# Mutating a three-helix minibinder against a bacterial phosphatase

Let's start with the two sequences. The target is a protein-tyrosine-phosphatase from Microbacterium, a member of a class of enzymes that remove phosphate from tyrosine. The binder is an 87-residue minibinder with three helices.

Target: MLVSISKVIVVCTGNICRSPMGEVVLRERLAEGEIDADVVSSGISSEELGNPIDPRAAEALAARGYEVPRRTARWVGDTDDVSGDLILAMTRQHRDALIRRGADPARTRLWMEFVPGADDADVSDPWFGDRDGFEETLDLIEAAAPQIVDTIRASRT

Starting design: SEEEEEEEEERREMAEESKGLTYEEFLRAKIRFIELQLRRLRREYRRAGGGDEAERARILRDMEIFQRRLARTEELLREEIERQRRQ

Co-folded model of the target and the binder:
């Protein structure tokens, strides 16, 4: 590994469901591992810009013991949101859009790449679903976290 | 009720249809979903009546959030349609 990972950017469409959950989970796991890396999240679309995390996502996180931050949705139209050391896209469509906006293809990877044994390449959008959809999404997010943390740790040694 | 059953089926159909949408199609689906939620919330508000002030306040806050999302999503849809016409 030739690149040390100090800044991680998690990306989905609106930055109110999938990517904030990924940000919260990954930040907690990095803190538990005493790894000093920054995690932020952003959206490919400005549709939710300035809005809080979706209440359904916040409830799912809180029920599992995560501290849910007071934060508002961001949009990758800001310069810094495509320049992370590791960019984690929730779907292939997000990855492709990031690359079209100038993200480094070598540093832009799919969240599902880090889920052991997964057949799907995409974390599906829970927006149209119910509470079970958010629980399923959070399961996938948590499933990937150990391998993401290991990747970040290895980049620093 | 029959209306609630129809709304649940429509929501289920939207969840199934959400895979593979273009951005325009996604925005249109989101508008329909938000309108469905606003209809549900207005019905819940009427059912709560004056007897549960905390519940009514919560419903009003949720309605305001969805109304703002609707307006923003409609704006983005107009922009997306215009972008396609320039291509």
């Amino acid at each position: 590994m030739l690149v040390s990972i100090s800044k991680v950017i998690v990306v989905c469409t609106g930055n109110i469901c999938r990517s904030p959950m990924g940000e919260v989970v990954l930040r907690e796991r990095l803190a538990e591992g005493e790894i000093d890396a920054d995690v932020v999240s952003s959206g490919i679309s400005s549709e939710e810009l300035g809005n809080p995390i979706d209440p359904r996502a916040a409830e799912a996180l809180a029920a599992r013991g995560y501290e849910v931050p007071r934060r508002t949705a961001r949009w990758v139209g800001d310069t810094d949101d495509v320049s992370g050391d590791l960019i984690l896209a929730m779907t292939r469509q997000h990855r492709d859009a990031l690359i079209r906006r100038g993200a480094d293809p070598a540093r832009t990877r799919l969240w599902m790449e880090f889920v052991p044994g997964a057949d799907d390449a995409d974390v599906s959008d829970p927006w149209f679903g119910d509470r079970d959809g958010f629980e399923e999404t959070l399961d996938l997010i948590e499933a990937a976290a150990p391998q993401i943390v290991d990747t970040i740790r290895a980049s620093r040694t | 009720s029959e209306e609630e059953e129809e709304e649940e089926e429509e929501r289920r159909e939207m969840a199934e249809e959400s895979k593979g949408l273009t951005y325009e199609e996604f925005l249109r689906a989101k508008i329909r979903f938000i309108e469905l939620q606003l209809r549900r919330l207005r019905r819940e508000y009427r059912r709560a009546g004056g007897g549960d002030e905390a519940e009514r306040a919560r419903i009003l806050r949720d309605m305001e959030i969805f109304q703002r999302r609707l307006a923003r999503t409609e704006e983005l849809l107009r922009e997306e349609i215009e972008r396609q016409r320039r291509q």

Every structure and outcome in this talk was computed; nothing was measured, so whether any of these designs really binds is unknown.

Now the site. On the target, W127 and F128 offer aromatic surface, and P52 and P55 add a smaller nonpolar patch. Charge surrounds them: E47, E48 and D54 are acidic, while R18, R56, R100 and R101 are basic. The starting design had no reliable modelled pose here, so its own contacts can't be described. Each mutant below was built on the running best and compared with it.

## Q37L and Q67R

The first mutant paired Q37L on helix 2 with Q67R on helix 3. Its predicted binding was stronger than the start's, and it became the running best. In the new pose, L37 only grazed the target's R56, and R67 had no lasting contact with the target. Those contacts don't explain the gain, and the pair can't be split.

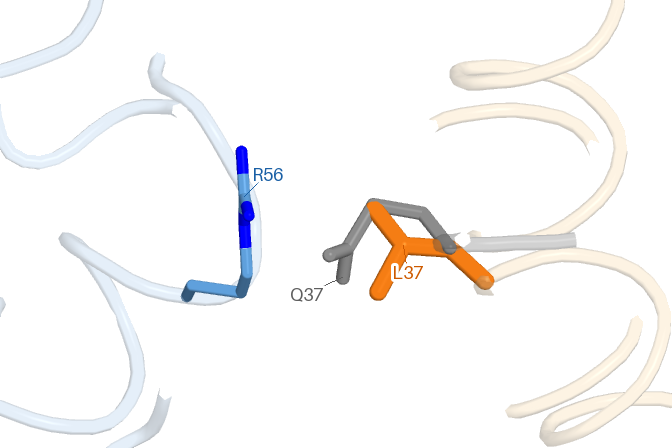
Q37L in close-up, old side chain gray and new one orange, with the target's R56 in blue; the old binder is laid onto the new pose. Throughout, dashed lines are the polar contacts of just the one model drawn; a bond that most other predictions lack is treated as absent in the text.

## F33R and R68E

This mutant joined F33R on helix 2 to R68E on helix 3. It ranked level with the running best, which stayed in place. Both F33 and its replacement R33 lay against the target's W127 and F128. R68 had hydrogen-bonded to N51, and E68 lost that contact. The pose shifted, and binder E9 gained a salt bridge with R100, which may have helped offset the loss.

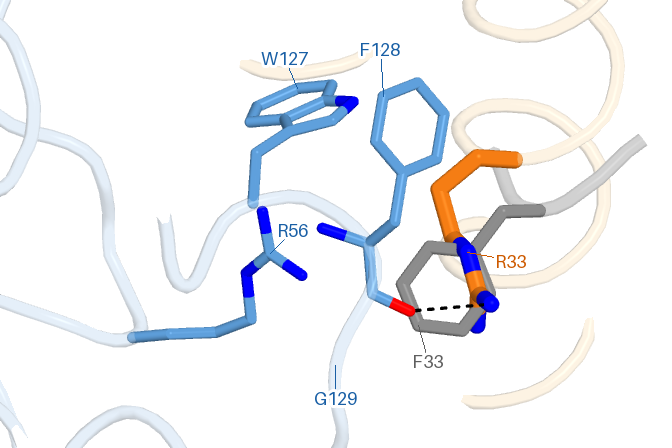
F33R in close-up, with the target's R56, W127, F128 and G129.

## E13M and F66L

Here E13M on helix 1 came together with F66L on helix 3. The mutant ranked lower and was dropped. E13 had made no stable contact, whereas F66 had rested against the target's P55. The mutant's pose was too uncertain to read new contacts. Losing aromatic surface at P55 may have hurt, but this pairing can't assign the blame.

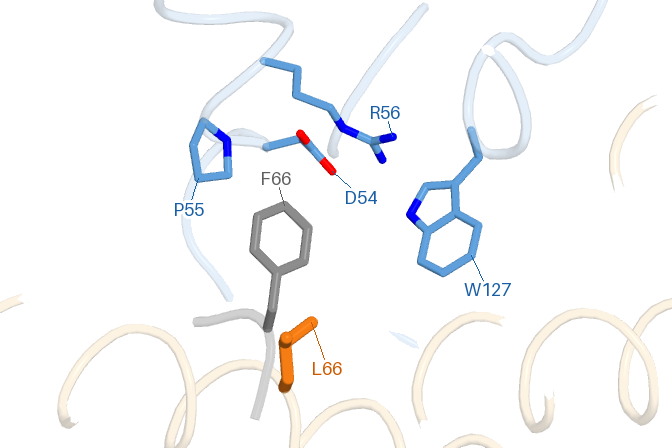
F66L in close-up, with the target's D54, P55, R56 and W127.

## E7K and I65M

Next, E7K on helix 1 was combined with I65M on helix 3. The modelled interface deteriorated, so the running best was kept. E7 had no steady partner on the target, while I65 sat against P52 and P55. No trustworthy pose came back for the mutant, and the two mutations were never separated. The cause stays open.

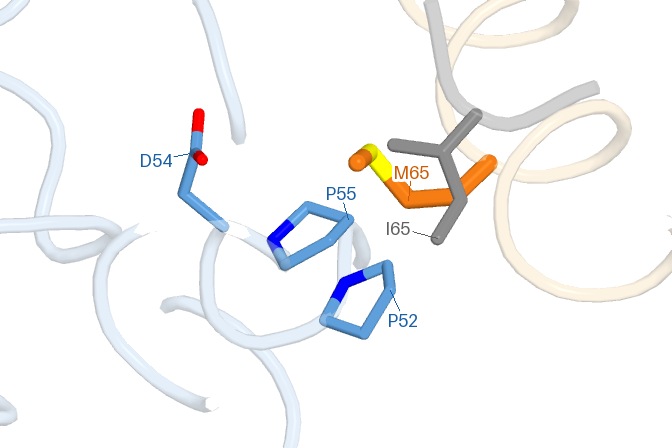
I65M in close-up, with the target's P52, D54 and P55.

## E53R

E53R reversed a charge at the start of helix 3. Predicted binding was essentially unchanged, and the mutation was not carried forward. Neither E53 nor R53 held any lasting contact with the target, which probably explains why even a full charge reversal mattered so little.

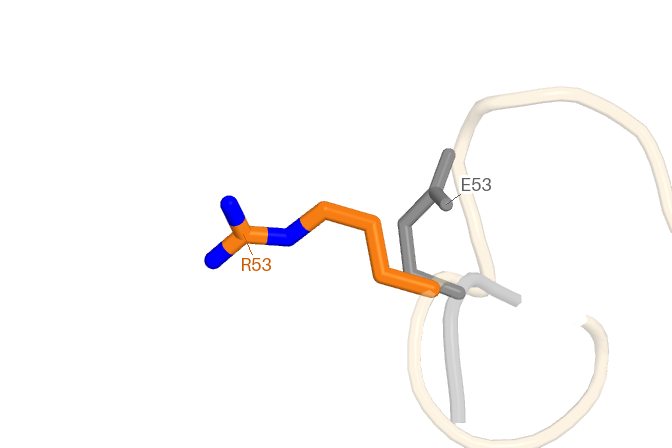
E53R in close-up, with no target residue near enough to be drawn.

## F26W

F26W swapped one aromatic side chain for a larger one on helix 2. It was computed to be neutral, and F26 stayed. Both side chains lay against the target's F128. Since tryptophan is also aromatic and nonpolar, it likely preserved the contact without adding anything that counted.

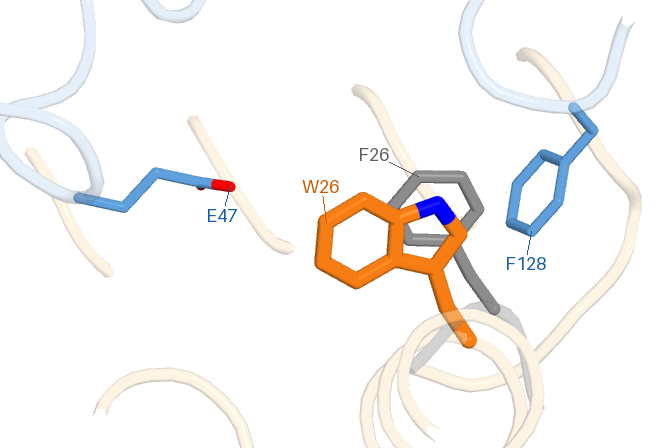
F26W in close-up, with the target's E47 and F128.

## R72Y

R72Y replaced a basic residue on helix 3 with a neutral aromatic one. The mutant ranked lower, and R72 was retained. In the running best, R72 made only a light contact with the target's E47; the mutant's own pose was unclear. Giving up a positive charge beside an acidic residue is a plausible reason for the drop.

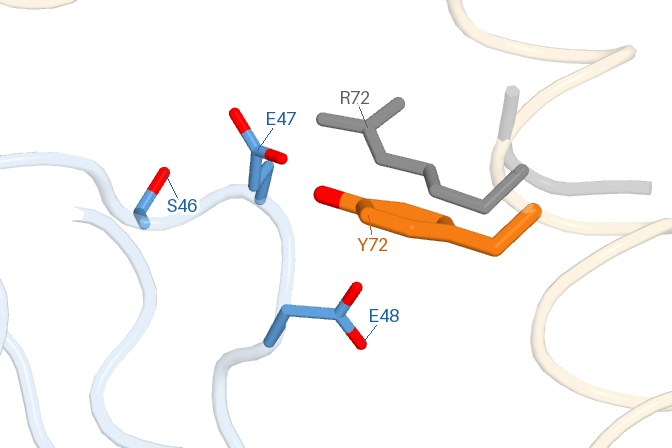
R72Y in close-up, with the target's S46, E47 and E48.

## F66L

F66L now returned alone. It was computed to be unfavorable, and the running best kept its phenylalanine. F66 had covered the target's P55, and again no dependable pose showed where L66 would go. Leucine is nonpolar too, so the likely cost is the lost aromatic ring. This mutation was therefore harmful by itself, although what E13M contributed earlier remains unknown.

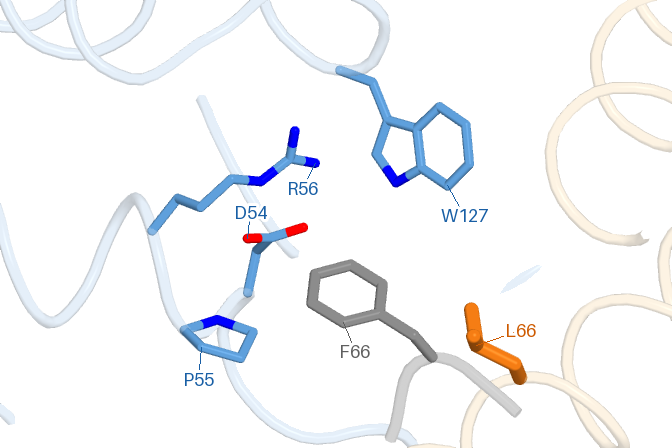
F66L alone in close-up, with the target's D54, P55, R56 and W127.

## E3D

E3D shortened an acidic side chain near the start of helix 1. The ranking held steady, and E3 was kept. Neither version made lasting contact with the target. With the charge preserved and no partner nearby, there was little for this mutation to change.

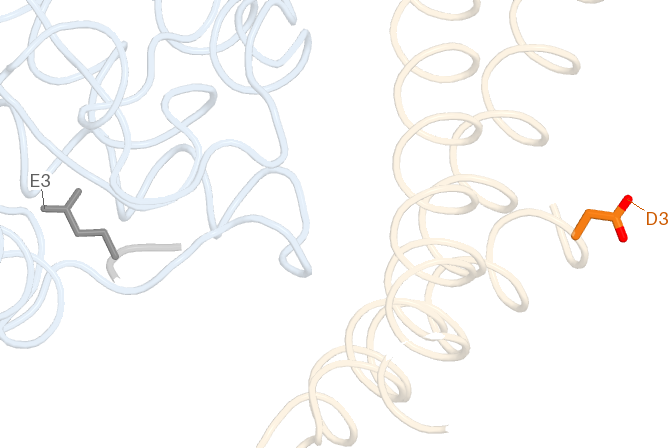
E3D in close-up, the old binder laid onto the new pose, with no target residue near enough to be drawn.

## T73K

T73K put a long, basic side chain on helix 3. It was predicted to boost binding by a large margin and became the running best. T73 had no stable contact, but K73 formed salt bridges with the target's E47 and E48. The pose also shifted: binder K30 lost its salt bridge with E48, and R69 no longer lay against that residue. Even so, a positive charge facing two acids is the likeliest source of the gain.

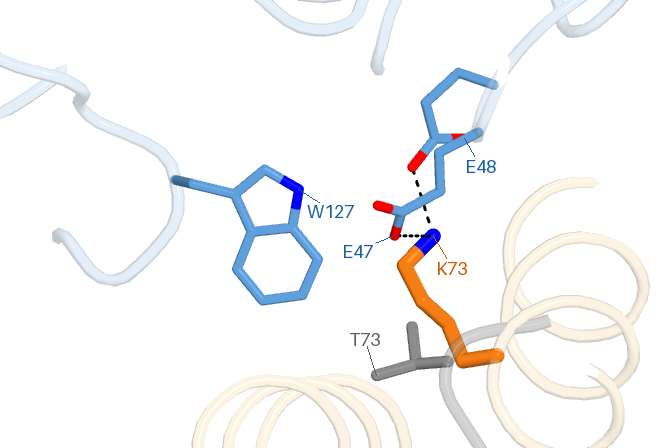
T73K in close-up, with the target's E47, E48 and W127.

## A29L

A29L enlarged a small nonpolar residue on helix 2. It tied with the running best, and A29 remained. Both residues touched the target's F128. Elsewhere, binder R11 picked up a salt bridge with the target's D130, yet the prediction didn't improve. The extra bulk seems to have been tolerated rather than useful.

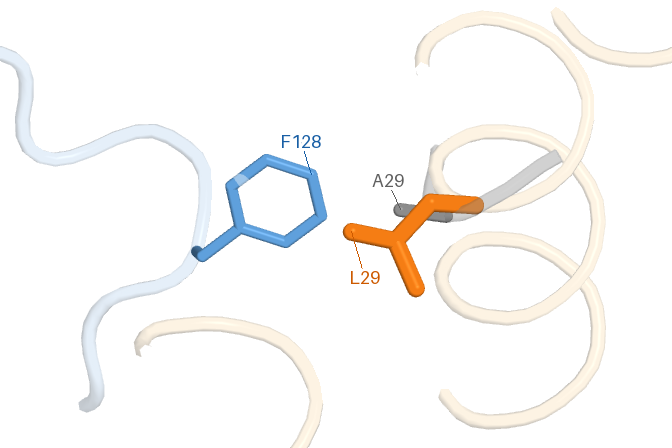
A29L in close-up, with the target's F128.

## S18Q

S18Q lengthened a polar side chain near the end of helix 1. Predicted binding stayed about where it was, so S18 was kept. S18 had no steady contact, while Q18 reached the target's F128. A polar side chain against an aromatic surface may simply have offered too little to register.

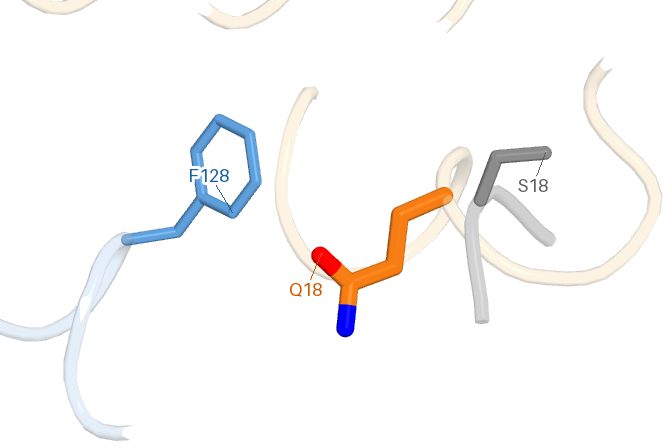
S18Q in close-up, the old binder laid onto the new pose, with the target's F128.

## E6A

E6A removed a negative charge from helix 1. The mutant matched the running best without displacing it. Neither E6 nor A6 had a lasting contact with the target in these two models, so at this stage the charge was apparently dispensable.

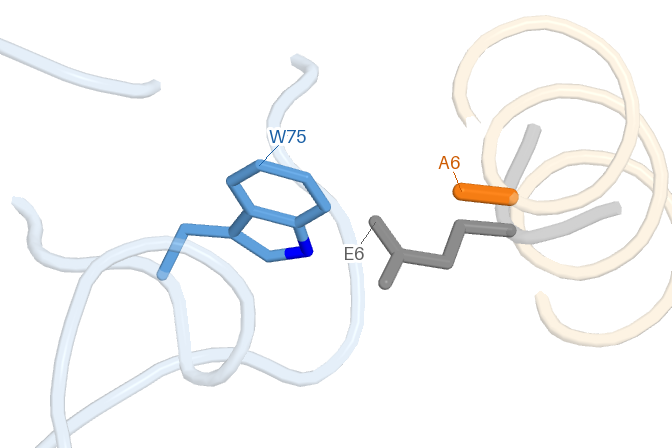
E6A in close-up, with the target's W75.

## R69Q

R69Q exchanged a charged residue on helix 3 for a neutral polar one. The modelled interface improved, and this mutant became the running best. R69 had salt bridges with the target's E48 and D54, but it also sat near R56, a like charge. Q69 instead hydrogen-bonded to D54 and W127, and relief from that repulsion may have helped. On helix 1, E6 and E9 gained salt bridges with R101 and R100, respectively, so the benefit may not be entirely local.

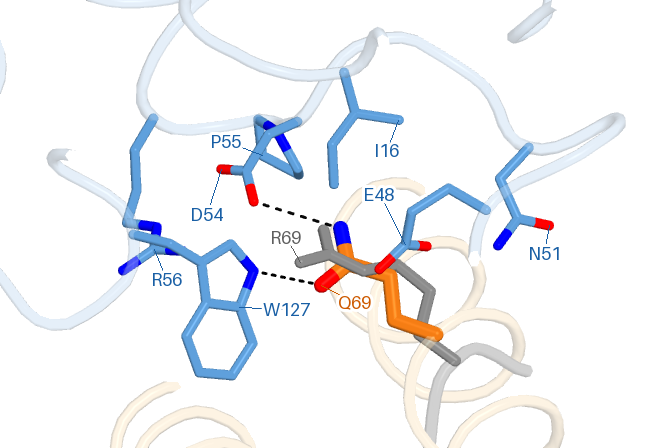
R69Q in close-up, with target residues including E48, D54, R56 and W127.

## Y23E and R67E

This mutant combined Y23E on helix 2 with R67E on helix 3. It finished level with the running best and was not adopted. None of the old or new side chains held a steady contact. The pose moved, though: E6 and E9 lost their salt bridges with R101 and R100, while A15 and S18 came to rest against F128. Those exchanges may have roughly balanced.

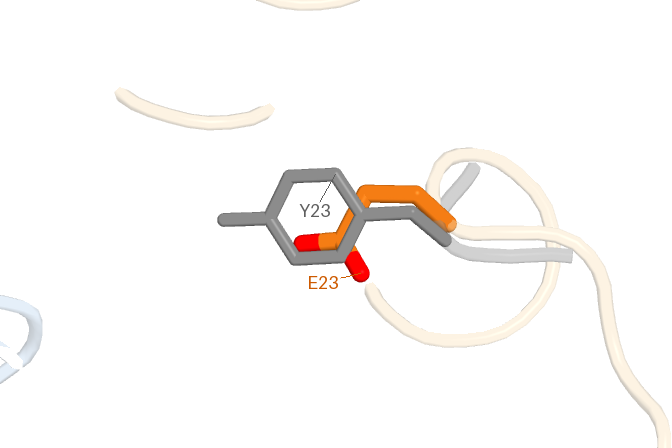
Y23E in close-up, with no target residue near enough to be drawn.

## R68Q

R68Q took a positive charge off helix 3. The prediction barely moved, and R68 stayed. The R68 side chain had hydrogen-bonded to the backbone of the target's G50 and lain against N51; Q68 only brushed N51 and P52. E6 also lost its salt bridge with R101. The contacts looked poorer, and they don't explain why the ranking held.

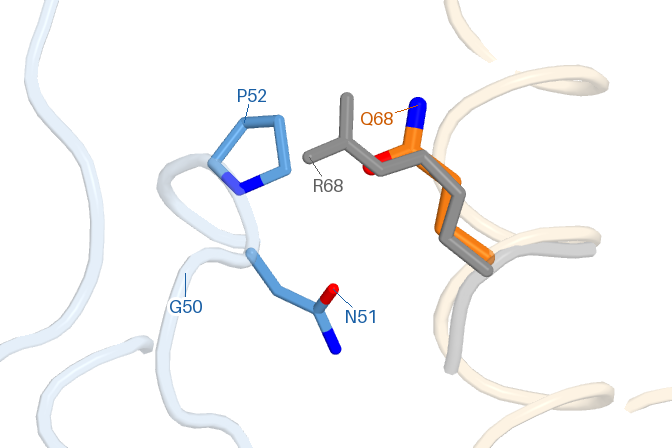
R68Q in close-up, with the target's G50, N51 and P52.

## I34F

I34F placed a bulkier, aromatic residue on helix 2. It was predicted to diminish binding severely, and I34 was kept. I34 had sat against the target's W127, whereas F34 left it and only skimmed R56. Binder K73 also lost its packing against E47. Phenylalanine's larger size probably didn't suit this spot.

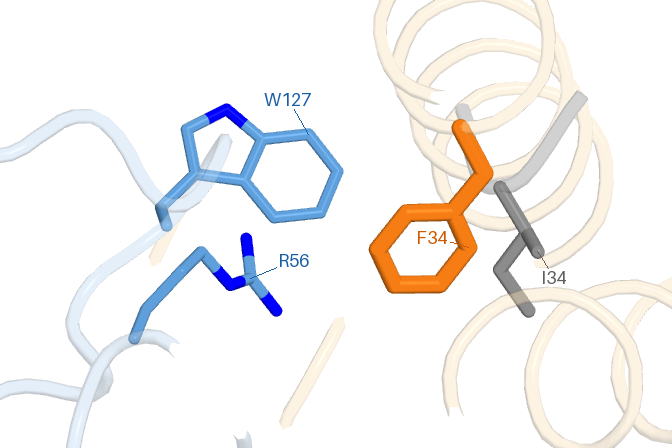
I34F in close-up, with the target's R56 and W127.

## The overall best

The overall best was the R69Q mutant, which carried Q37L, Q67R, T73K and R69Q together. It ranked far higher than the starting design, with a confidently modelled interface.

Overall best design: SEEEEEEEEERREMAEESKGLTYEEFLRAKIRFIELLLRRLRREYRRAGGGDEAERARILRDMEIFRRQLARKEELLREEIERQRRQ

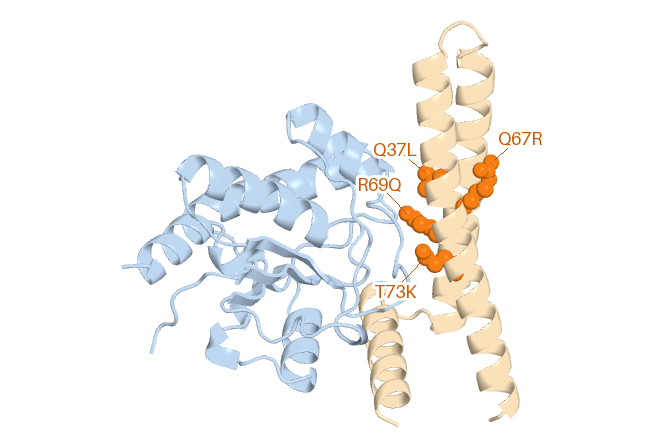
The whole final complex, target pale blue and binder pale orange, with the side chains that differ from the start as orange spheres.

## What this target wants from a binder

The predictions favor a nonpolar face on helix 2 against W127 and F128, built from F26, A29, F33 and I34. Position 34 was the strict one: isoleucine suited it and phenylalanine did not. Position 26 accepted either large aromatic, and position 29 accepted alanine or leucine. Arginine at 33 was tolerated, but only alongside R68E.

On helix 3, the predictions favor phenylalanine at 66, beside P55, over leucine. Isoleucine at 65 is a sensible default, though its only test came paired with E7K. Near E47 and E48, basic side chains are favored: lysine at 73 brought the largest gain, and arginine at 72 outranked tyrosine. At 69, close to both D54 and R56, neutral glutamine was preferred to arginine.

Acidic residues on helix 1 suit R100 and R101, but those salt bridges came and went without always moving the ranking, so they look supportive rather than decisive. The things to avoid are extra bulk at 34, a smaller side chain at 66, and the loss of positive charge at 72. Mutations away from the contact surface, as at 3 and 53, are expected to change little.